The target is a phage protein. Its site is a largely helical surface where glutamates and lysines lie among isoleucines and phenylalanines, with loop residues completing the patch.

Target sequence: MISPIILSSINQNLKEIERNELLETNIESGDYGLALSESDVKDIINSRDNTLKGYGRIELDIKVTKQLIENIYTSQYTNVDNYLEAINDMQEIFYYLKNETDDKICDDEVIEILGEFYEKFSGNMDNVRGEADEFAKKFKFGEV

The starting binder is an antibody Fv, numbered sequentially along each chain: VH: QITLKESGPTLVKPTQTLTLTCTVSGFSLITVSMHWIRQPPGKALEWLGVILMNDNKYYNAAFMSRLTITKDNSKNQVVLTMNNMDPVDTATYYCARTSYASPALSYWGQGTLVTVSS VL: DIQMTQSPSSLSASVGDRVTITCKASQDIDDELAWYQQKPGKAPKLLIYDADFRETGVPDRFSGSGYGTDFTFTISSLQPEDIATYFCQQYYEYPFTFGQGTKLEIK

Here is the predicted structure of the unmutated complex.
């Protein structure tokens, strides 16, 4: 019963809210010398939406991405050269872990797990991705 | 905030069975391994055993015949049972959890002193 | 079982000194070694894992090194709050085993 025009308008309002919430992270990240442009925020939201679509997931807010961003800009291993890439990679790895663990681990704990991997590997996202894969294997098949 | 707390009796008579419960918060028991370690007064730490994410268990061979570790993921509890206690088993008993990225013991309970005496 | 031999058993040093503690494994354990700090009446606290990685929140004056059988723990500039007993621990294979500890005093 909702017209395509009304549904499209609702979707645009949700996107605007998400965009504004991510831009608000600049208030705190600025203390670390880090900021996201309008283009960066658009890229982050599009990357998240593509990942959600790939897993058949629906999320009604940007809370997970916002929490990941906060863990990333507070790290000593994050700089202007890796900030956007780290956010996009961490989002992808987050949903990978949610999928591989069949949603049995709550969002806050997956964020904690990934924060620990990021610090262990000094912000090297290839190593974080490898460690997440090993974690998922242990979860699914047990430790060897 | 991650917390671990050991609870149970502090005085046990020889031959009795010790049961200690580790109650945890701030993480789930399906994401980490849980260990029991003891420290006799003035002595080195002794590893007792582990229960893994998937409930697989490994025990120190020195205690294996009288040691059982179980957990209840829904209650956030890990239980140590040790049969046939002896005065030499007097020690502070700790539960500890691994980090997500290493088998190192990143969080420890405060410990509970168990005295085995007539 | 893998034996962890720690030296020295006790050590006295002044504030600002560089302190070195060693740990030797009875067999090759790669880098699967941790260092813990234990203050009187308290549980151990993880400082170093995988031989040379500092745990989150641990001051950078604490460091570790080594691979195989010979491992070193260093406090670059000793502080008054570092009075404690320090243990190494291997997790290469079960049973996990600990060094007998090094009691560090400030003098």
């Amino acid at each position: 019963m909702i017209s395509p025009i009304i549904l499209s308008s609702i979707n645009q309002n949700l996107k605007e809210i998400e965009r504004n919430e991510l831009l608000e992270t600049n208030i705190e990240s600025g203390d670390y010398g880090l900021a996201l442009s309008e283009s960066d925020v658009k890229d982050i939201i599009n990357s998240r939406d593509n990942t959600l679509k790939g897993y058949g997931r629906i999320e009604l807010d940007i809370k997970v991405t916002k929490q990941l961003i906060e863990n990333i800009y507070t790290s000593q291993y994050t700089n202007v050269d890796n900030y956007l890439e780290a956010i996009n990679d961490m989002q992808e790895i987050f949903y990978y872990l949610k999928n591989e663990t069949d949603d049995k681990i709550c969002d806050d704990e997956v964020i904690e797990i990934l924060g620990e991997f990021y610090e262990k590997f000094s912000g090297n996202m290839d190593n974080v991705r490898g460690e997440a894969d090993e974690f998922a294997k242990k979860f699914k098949f047990g430790e060897v | 905030q991650i917390t671990l707390k050991e609870s149970g009796p502090t005085l046990v008579k020889p031959t009795q069975t010790l049961t200690l419960t580790c109650t945890v918060s701030g993480f789930s028991l399906i994401t980490v391994s849980m260990h029991w370690i003891r420290q006799p007064p003035g002595k080195a730490l002794e590893w007792l055993g582990v229960i893994l994410m998937n409930d697989n268990k490994y025990y120190n061979a020195a205690f294996m015949s009288r040691l059982t570790i179980t957990k209840d993921n829904s209650k956030n509890q890990v239980v140590l049972t040790m049969n046939n206690m002896d005065p030499v088993d007097t020690a502070t008993y700790y539960c500890a959890r691994t980090s997500y990225a290493s088998p190192a013991l990143s969080y420890w309970g405060q410990g509970t002193l168990v005295t085995v005496s007539s | 079982d893998i034996q962890m031999t720690q030296s020295p058993s006790s050590l006295s040093a002044s504030v600002g000194d560089r302190v070195t503690i060693t740990c030797k494994a009875s067999q090759d354990i790669d880098d699967e070694l941790a260092w813990y700090q234990q203050k009187p009446g308290k549980a151990p606290k993880l400082l170093i894992y995988d031989a040379d990685f500092r745990e989150t929140g641990v001051p950078d004056r604490f460091s570790g090194s080594g691979y195989g059988t010979d491992f070193t723990f260093t406090i670059s500039s000793l502080q008054p709050e570092d009075i404690a007993t320090y243990f190494c621990q291997q997790y290469y294979e079960y049973p996990f085993t600990f060094g007998q500890g090094t009691k560090l005093e400030i003098k």

All structures and effects described here come from computation, not from experiment.

At the start, heavy-chain Tyr100 in CDR-H3 lies along target Glu109, Glu112, Ile113 and Glu116. Heavy-chain CDR-H1 also meets Glu109 and joins CDR-H2 in covering target Phe135 and Phe139, while light-chain Tyr49, Asp50 and Phe53 surround target Lys120. Each candidate is built on the best design so far, the incumbent, and compared with it.

The first candidate combines heavy-chain S33N and N56E with light-chain F53Y, and comes out ahead in the prediction. Neither original heavy-chain residue has a steady contact, whereas Asn33 in CDR-H1 hydrogen-bonds to target Glu143 and Glu56 in CDR-H2 grazes it. Light-chain Tyr94 also gains a hydrogen bond to Glu143, and light-chain Tyr53 rests on target Lys120 as phenylalanine does. Supplying donors to the acidic Glu143 plausibly helps, though no replacement is isolated. All three are carried forward.

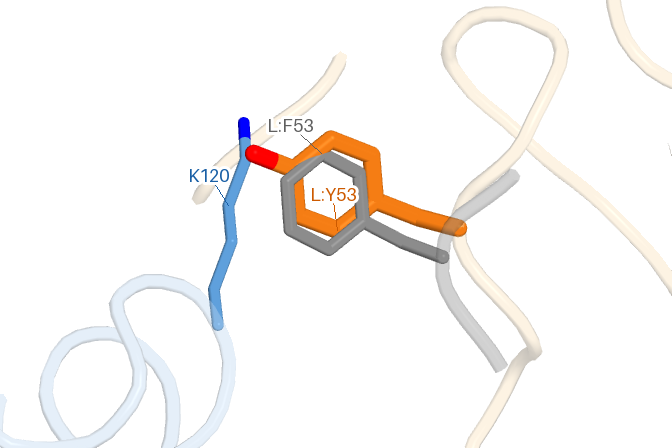
Light-chain F53Y beside target Lys120, with the old side chain in gray, the new one in orange and the target in blue. These views use one predicted model apiece and draw its polar contacts as dashes; only those that persist from model to model count as bonds in the text.

With heavy-chain I30T and Y58F and light-chain Y94F, predicted affinity decreases sharply. Heavy-chain Ile30 sits against target Lys104 and Phe139, but the smaller, polar threonine only brushes Phe139. Light-chain Phe94, lacking a hydroxyl, trades the bond to target Glu143 for contact with Val144. Heavy-chain position 58 has no steady contact either way. Heavy-chain Ser28 also loses its bonding to target Glu109, and Thr31 its contact with target Phe135, suggesting a loosened CDR-H1.

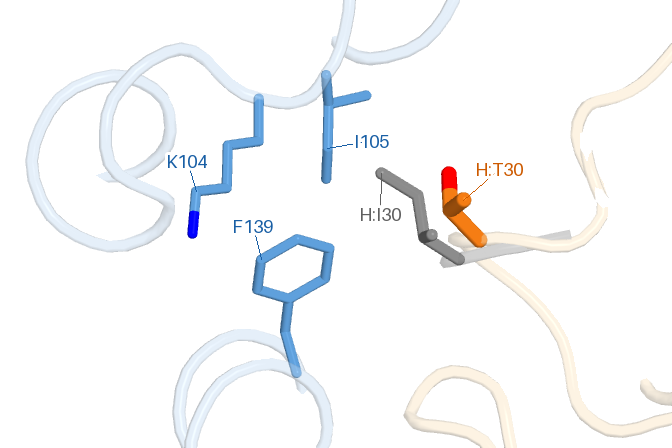
Heavy-chain I30T with target Lys104, Ile105 and Phe139.

Heavy-chain S28G with light-chain Y49F and Y53R scores far below the incumbent. No reliable pose emerges, so the explanation rests on the old contacts. Glycine removes the serine hydroxyl that bonds to target Glu109, and arginine puts a positive charge where an aromatic ring meets target Lys120. Either could hurt, as could losing the hydroxyl of light-chain framework Tyr49.

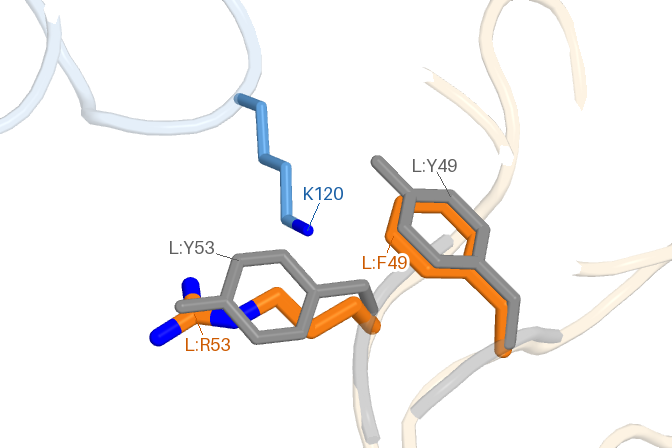
Light-chain Y53R and Y49F near target Lys120, overlaid on the earlier design's pose.

Heavy-chain I30W, on its own, is predicted to be strongly deleterious. Tryptophan still reaches target Phe139 but gives up Lys104. Hydrophobicity alone seems insufficient here: the compact, branched isoleucine probably fits both neighbors in a way that a broad, flat ring cannot.

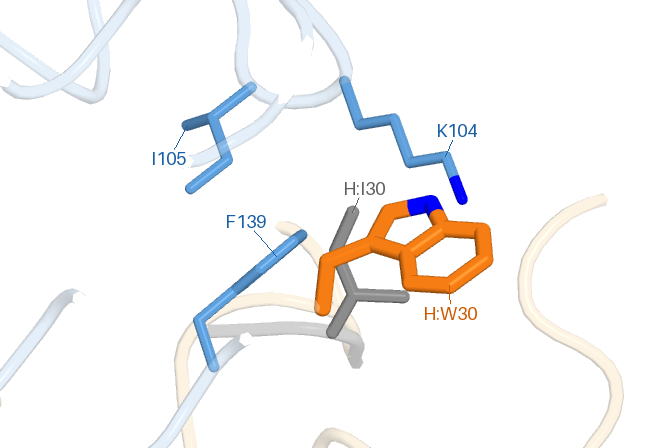
Heavy-chain I30W with target Lys104, Ile105 and Phe139.

A candidate carrying heavy-chain M53W, Y100K and A101R is expected to be a much weaker binder. Its placement on the target is uncertain. In the incumbent, heavy-chain Met53 touches target Phe139, Tyr100 spans the helix, and Ala101 tucks against target Phe117 and Lys120. Positive charges might seem to suit the nearby glutamates, but these replacements remove a ring and probably crowd alanine's small space.

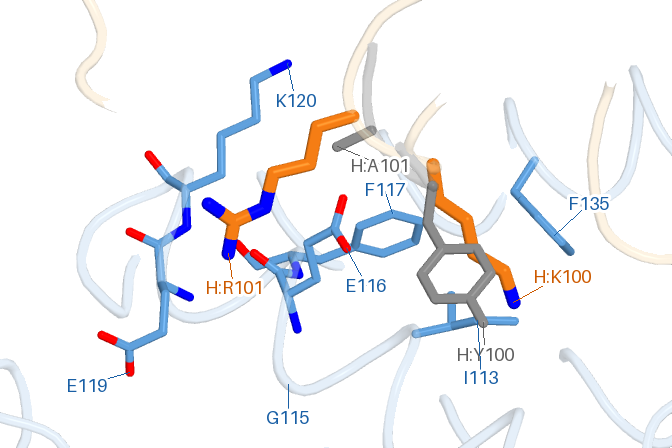
Heavy-chain Y100K and A101R overlaid on the earlier pose, with target Ile113, Glu116, Phe117 and Lys120.

Heavy-chain L52T with light-chain E55Q and Y92H scores above the incumbent. Heavy-chain Leu52 leans on target Glu143, whereas threonine has no lasting contact, and neither light-chain position has one before or after. Nearby, heavy-chain Met53 gains contact with target Lys138, and heavy-chain Asn54 bonds to the backbone of target Phe139. Removing a greasy side chain from beside a carboxylate may let CDR-H2 settle, but the credit cannot be divided. All three replacements are kept.

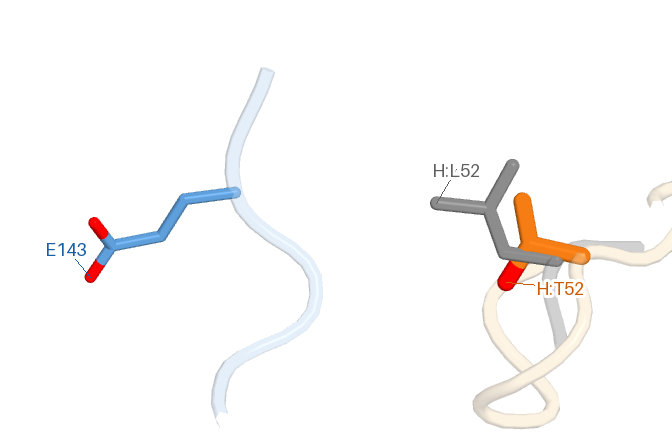
Heavy-chain L52T beside target Glu143.

Heavy-chain N54Q, Y100R and A101W together come out far behind in the prediction. The complex cannot be modelled with confidence. Glutamine lengthens the side chain that bonds to the backbone of target Phe139, arginine replaces the ring lying along the helix, and tryptophan adds bulk near target Phe117. Any of these could spoil the fit.

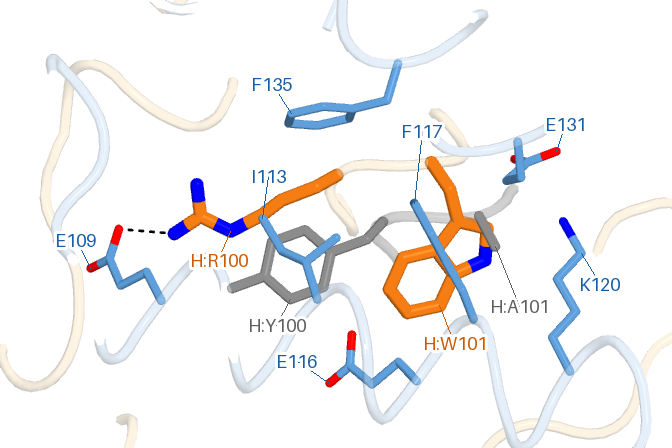
Heavy-chain Y100R and A101W with target Glu109, Ile113, Glu116, Phe117 and Lys120.

For heavy-chain T31S and S99P plus light-chain Y53F, predicted affinity decreases greatly. There is no dependable pose to inspect. Heavy-chain Thr31 loses a methyl group near target Ile105 and Phe135, and the light-chain ring at target Lys120 reverts to its starting form. Proline removes the serine that bonds to target Glu116 and may distort CDR-H3, making it a plausible but unproven cause.

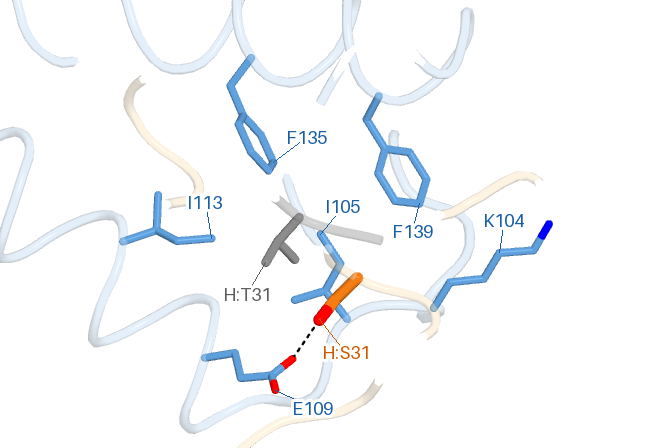
Heavy-chain T31S with target Ile105, Glu109, Phe135 and their neighbors.

The combination of heavy-chain N54D, S99L and Y100D scores far below the incumbent. It too lacks a trustworthy pose. Leucine removes the hydroxyl that bonds to target Glu116, and the aspartates add negative charge facing an acidic site. Repulsion seems especially likely at heavy-chain position 100, where tyrosine lies against target Glu109, Glu112 and Glu116.

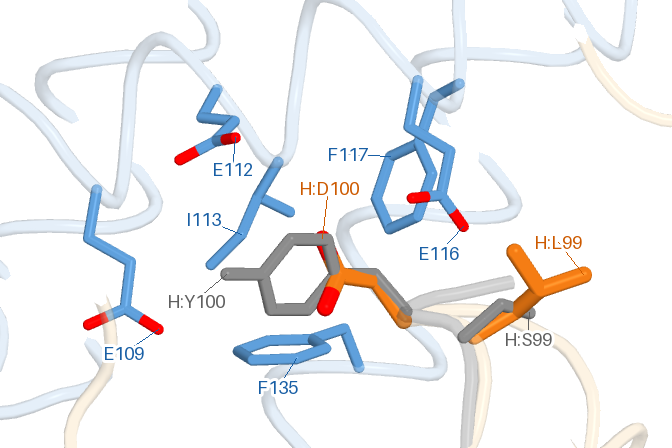
Heavy-chain Y100D and S99L overlaid on the earlier pose, with target Glu109, Glu112, Ile113 and Glu116.

Heavy-chain S99L alone is predicted to be beneficial. Serine's hydrogen bond to target Glu116 gives way to packing against the same residue, and heavy-chain Ala101 shifts its packing from target Lys120 to Glu131. Glutamate has a nonpolar stem, and covering it may be worth more than a bond that water can also supply. Leucine joins the incumbent, which suggests that the preceding candidate's loss involves one or both aspartates.

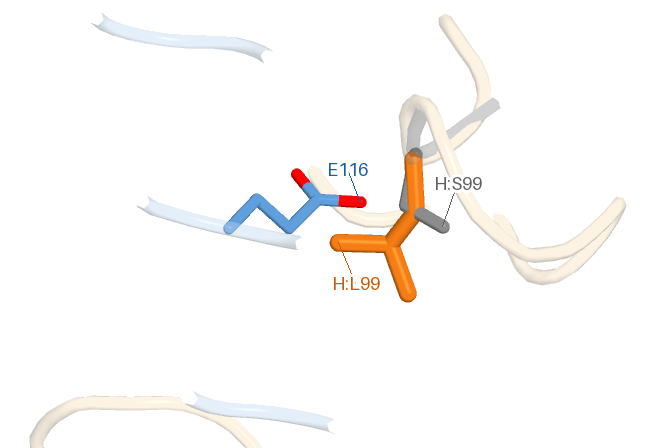
Heavy-chain S99L beside target Glu116.

Heavy-chain N33I and Y100A with light-chain D50Q give what is expected to be a far weaker binder. No convincing binding mode is found. The replacements remove the amide that bonds to target Glu143, the ring on the helix and the salt bridge to target Lys120. These losses span the site, and their separate costs are unknown.

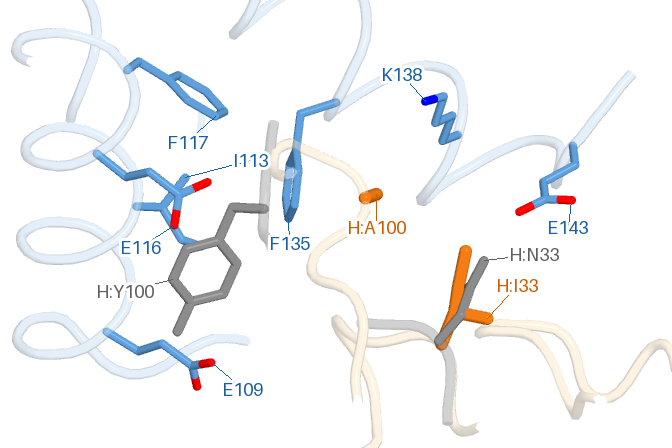
Heavy-chain Y100A and N33I overlaid on the earlier pose, with target Glu109, Ile113, Glu116 and Glu143.

The single replacement heavy-chain Y100L comes out far behind in the prediction. Leucine keeps contact with target Ile113 and Glu116, including the backbone hydrogen bond, but neither touches nor bonds to Glu109. Heavy-chain Leu99 and Ala101 lose their hold on Glu116, and heavy-chain Met53 leaves target Phe135. Tyrosine's length and hydroxyl apparently let it bridge the glutamates and steady the surrounding loop.

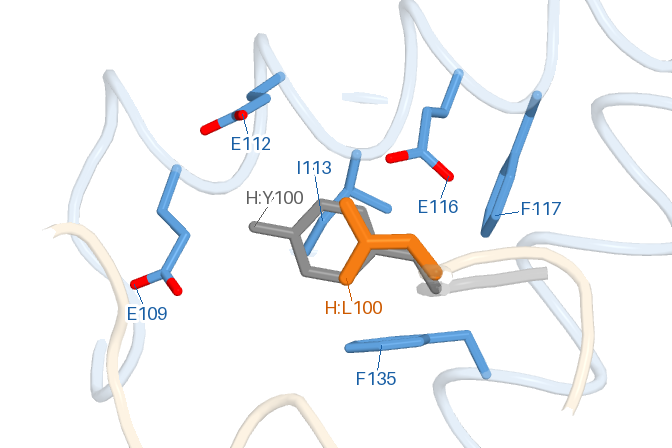
Heavy-chain Y100L with target Glu109, Glu112, Ile113 and Glu116.

Taken together, heavy-chain L99V and Y100N and light-chain Y53E are predicted to be highly deleterious. The pose is unresolved. Valine shortens the side chain on target Glu116, and asparagine probably cannot match tyrosine's reach along the helix. The new glutamate could pair with target Lys120, but it sacrifices an aromatic contact there.

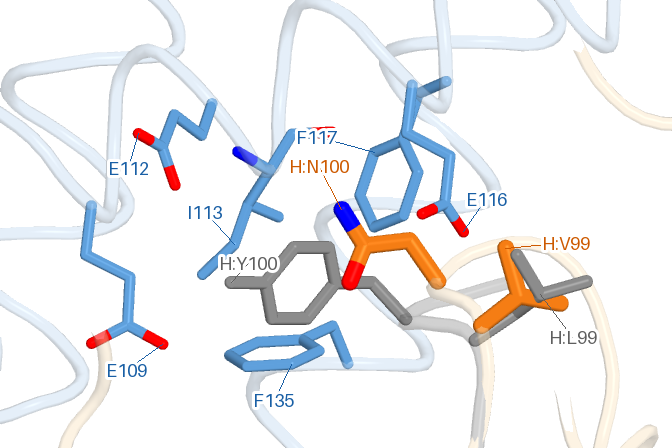
Heavy-chain Y100N and L99V overlaid on the earlier pose, with target Glu109, Ile113 and Glu116.

Heavy-chain T31S, E56Q and L99A score about level with the incumbent, which stays in place. Ser31 keeps the hydrogen bond to target Glu109 but loses threonine's packing, and Ala99 only skims target Glu116. Gln56 retains glutamate's bond to the backbone of target Glu143 and adds contact with Gly142. Elsewhere, heavy-chain Asn54 loses its bond to target Phe139, heavy-chain Tyr100 regains target Glu112, and heavy-chain Ala101 moves from target Glu131 back to Lys120. Gains and losses may roughly cancel.

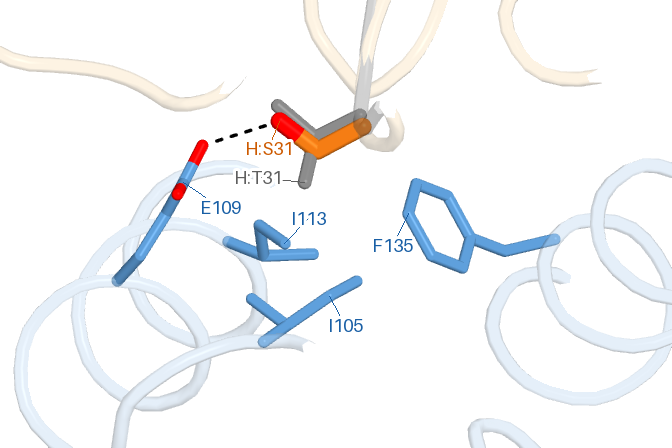
Heavy-chain T31S with target Ile105, Glu109, Ile113 and Phe135.

With heavy-chain F27L in CDR-H1, predicted affinity decreases steeply. Both side chains make only glancing contact with target Glu109, so direct contacts do not explain the result. Heavy-chain Tyr100 picks up target Glu112 while heavy-chain Met53 loses target Phe135. The phenylalanine may support the loop's shape from within.

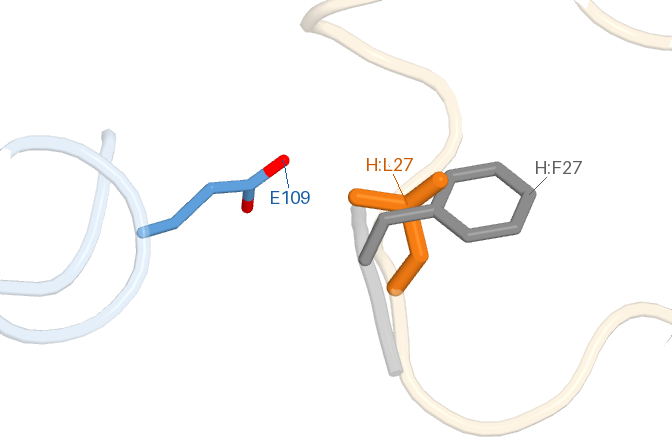
Heavy-chain F27L near target Glu109.

The best design overall is the incumbent established by S99L. It carries heavy-chain S33N, L52T, N56E and S99L with light-chain F53Y, E55Q and Y92H, scores far above the start, and has a confidently modelled interface.

Final sequence: VH: QITLKESGPTLVKPTQTLTLTCTVSGFSLITVNMHWIRQPPGKALEWLGVITMNDEKYYNAAFMSRLTITKDNSKNQVVLTMNNMDPVDTATYYCARTLYASPALSYWGQGTLVTVSS VL: DIQMTQSPSSLSASVGDRVTITCKASQDIDDELAWYQQKPGKAPKLLIYDADYRQTGVPDRFSGSGYGTDFTFTISSLQPEDIATYFCQQYHEYPFTFGQGTKLEIK

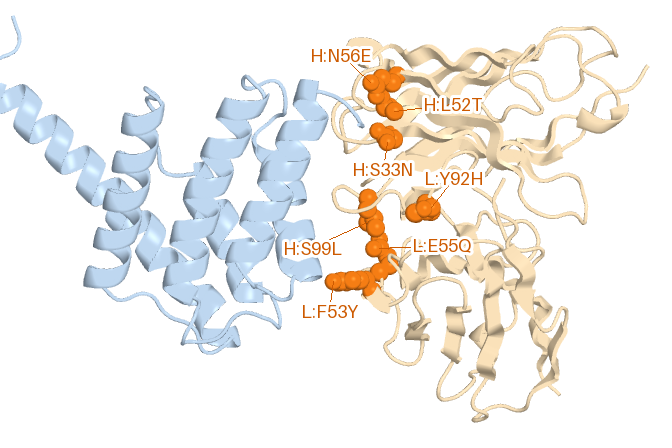
The whole final complex, with the target in pale blue, the binder in pale orange and the side chains that differ from the start as orange spheres.

Against this target, the predictions favor a tyrosine at heavy-chain position 100 spanning target Glu109, Ile113 and Glu116. Beside it, leucine is preferred to serine at heavy-chain 99, and a small residue probably suits 101, although larger ones appear only alongside a loss of Tyr100. In heavy-chain CDR-H1 they favor Phe27, a compact hydrophobic Ile30 against target Lys104 and Phe139, and a hydroxyl at position 31 for target Glu109.

With support only from combined replacements, they also favor hydrogen-bond donors for target Glu143 at heavy-chain 33 and light-chain 94, a small polar residue at heavy-chain 52, and light-chain Asp50 with aromatic rings at 49 and 53 around target Lys120. They argue against replacing heavy-chain Tyr100, putting a bulky ring at heavy-chain 30 or trimming heavy-chain Phe27, and they give no support to adding charge to CDR-H3, despite the site's many glutamates.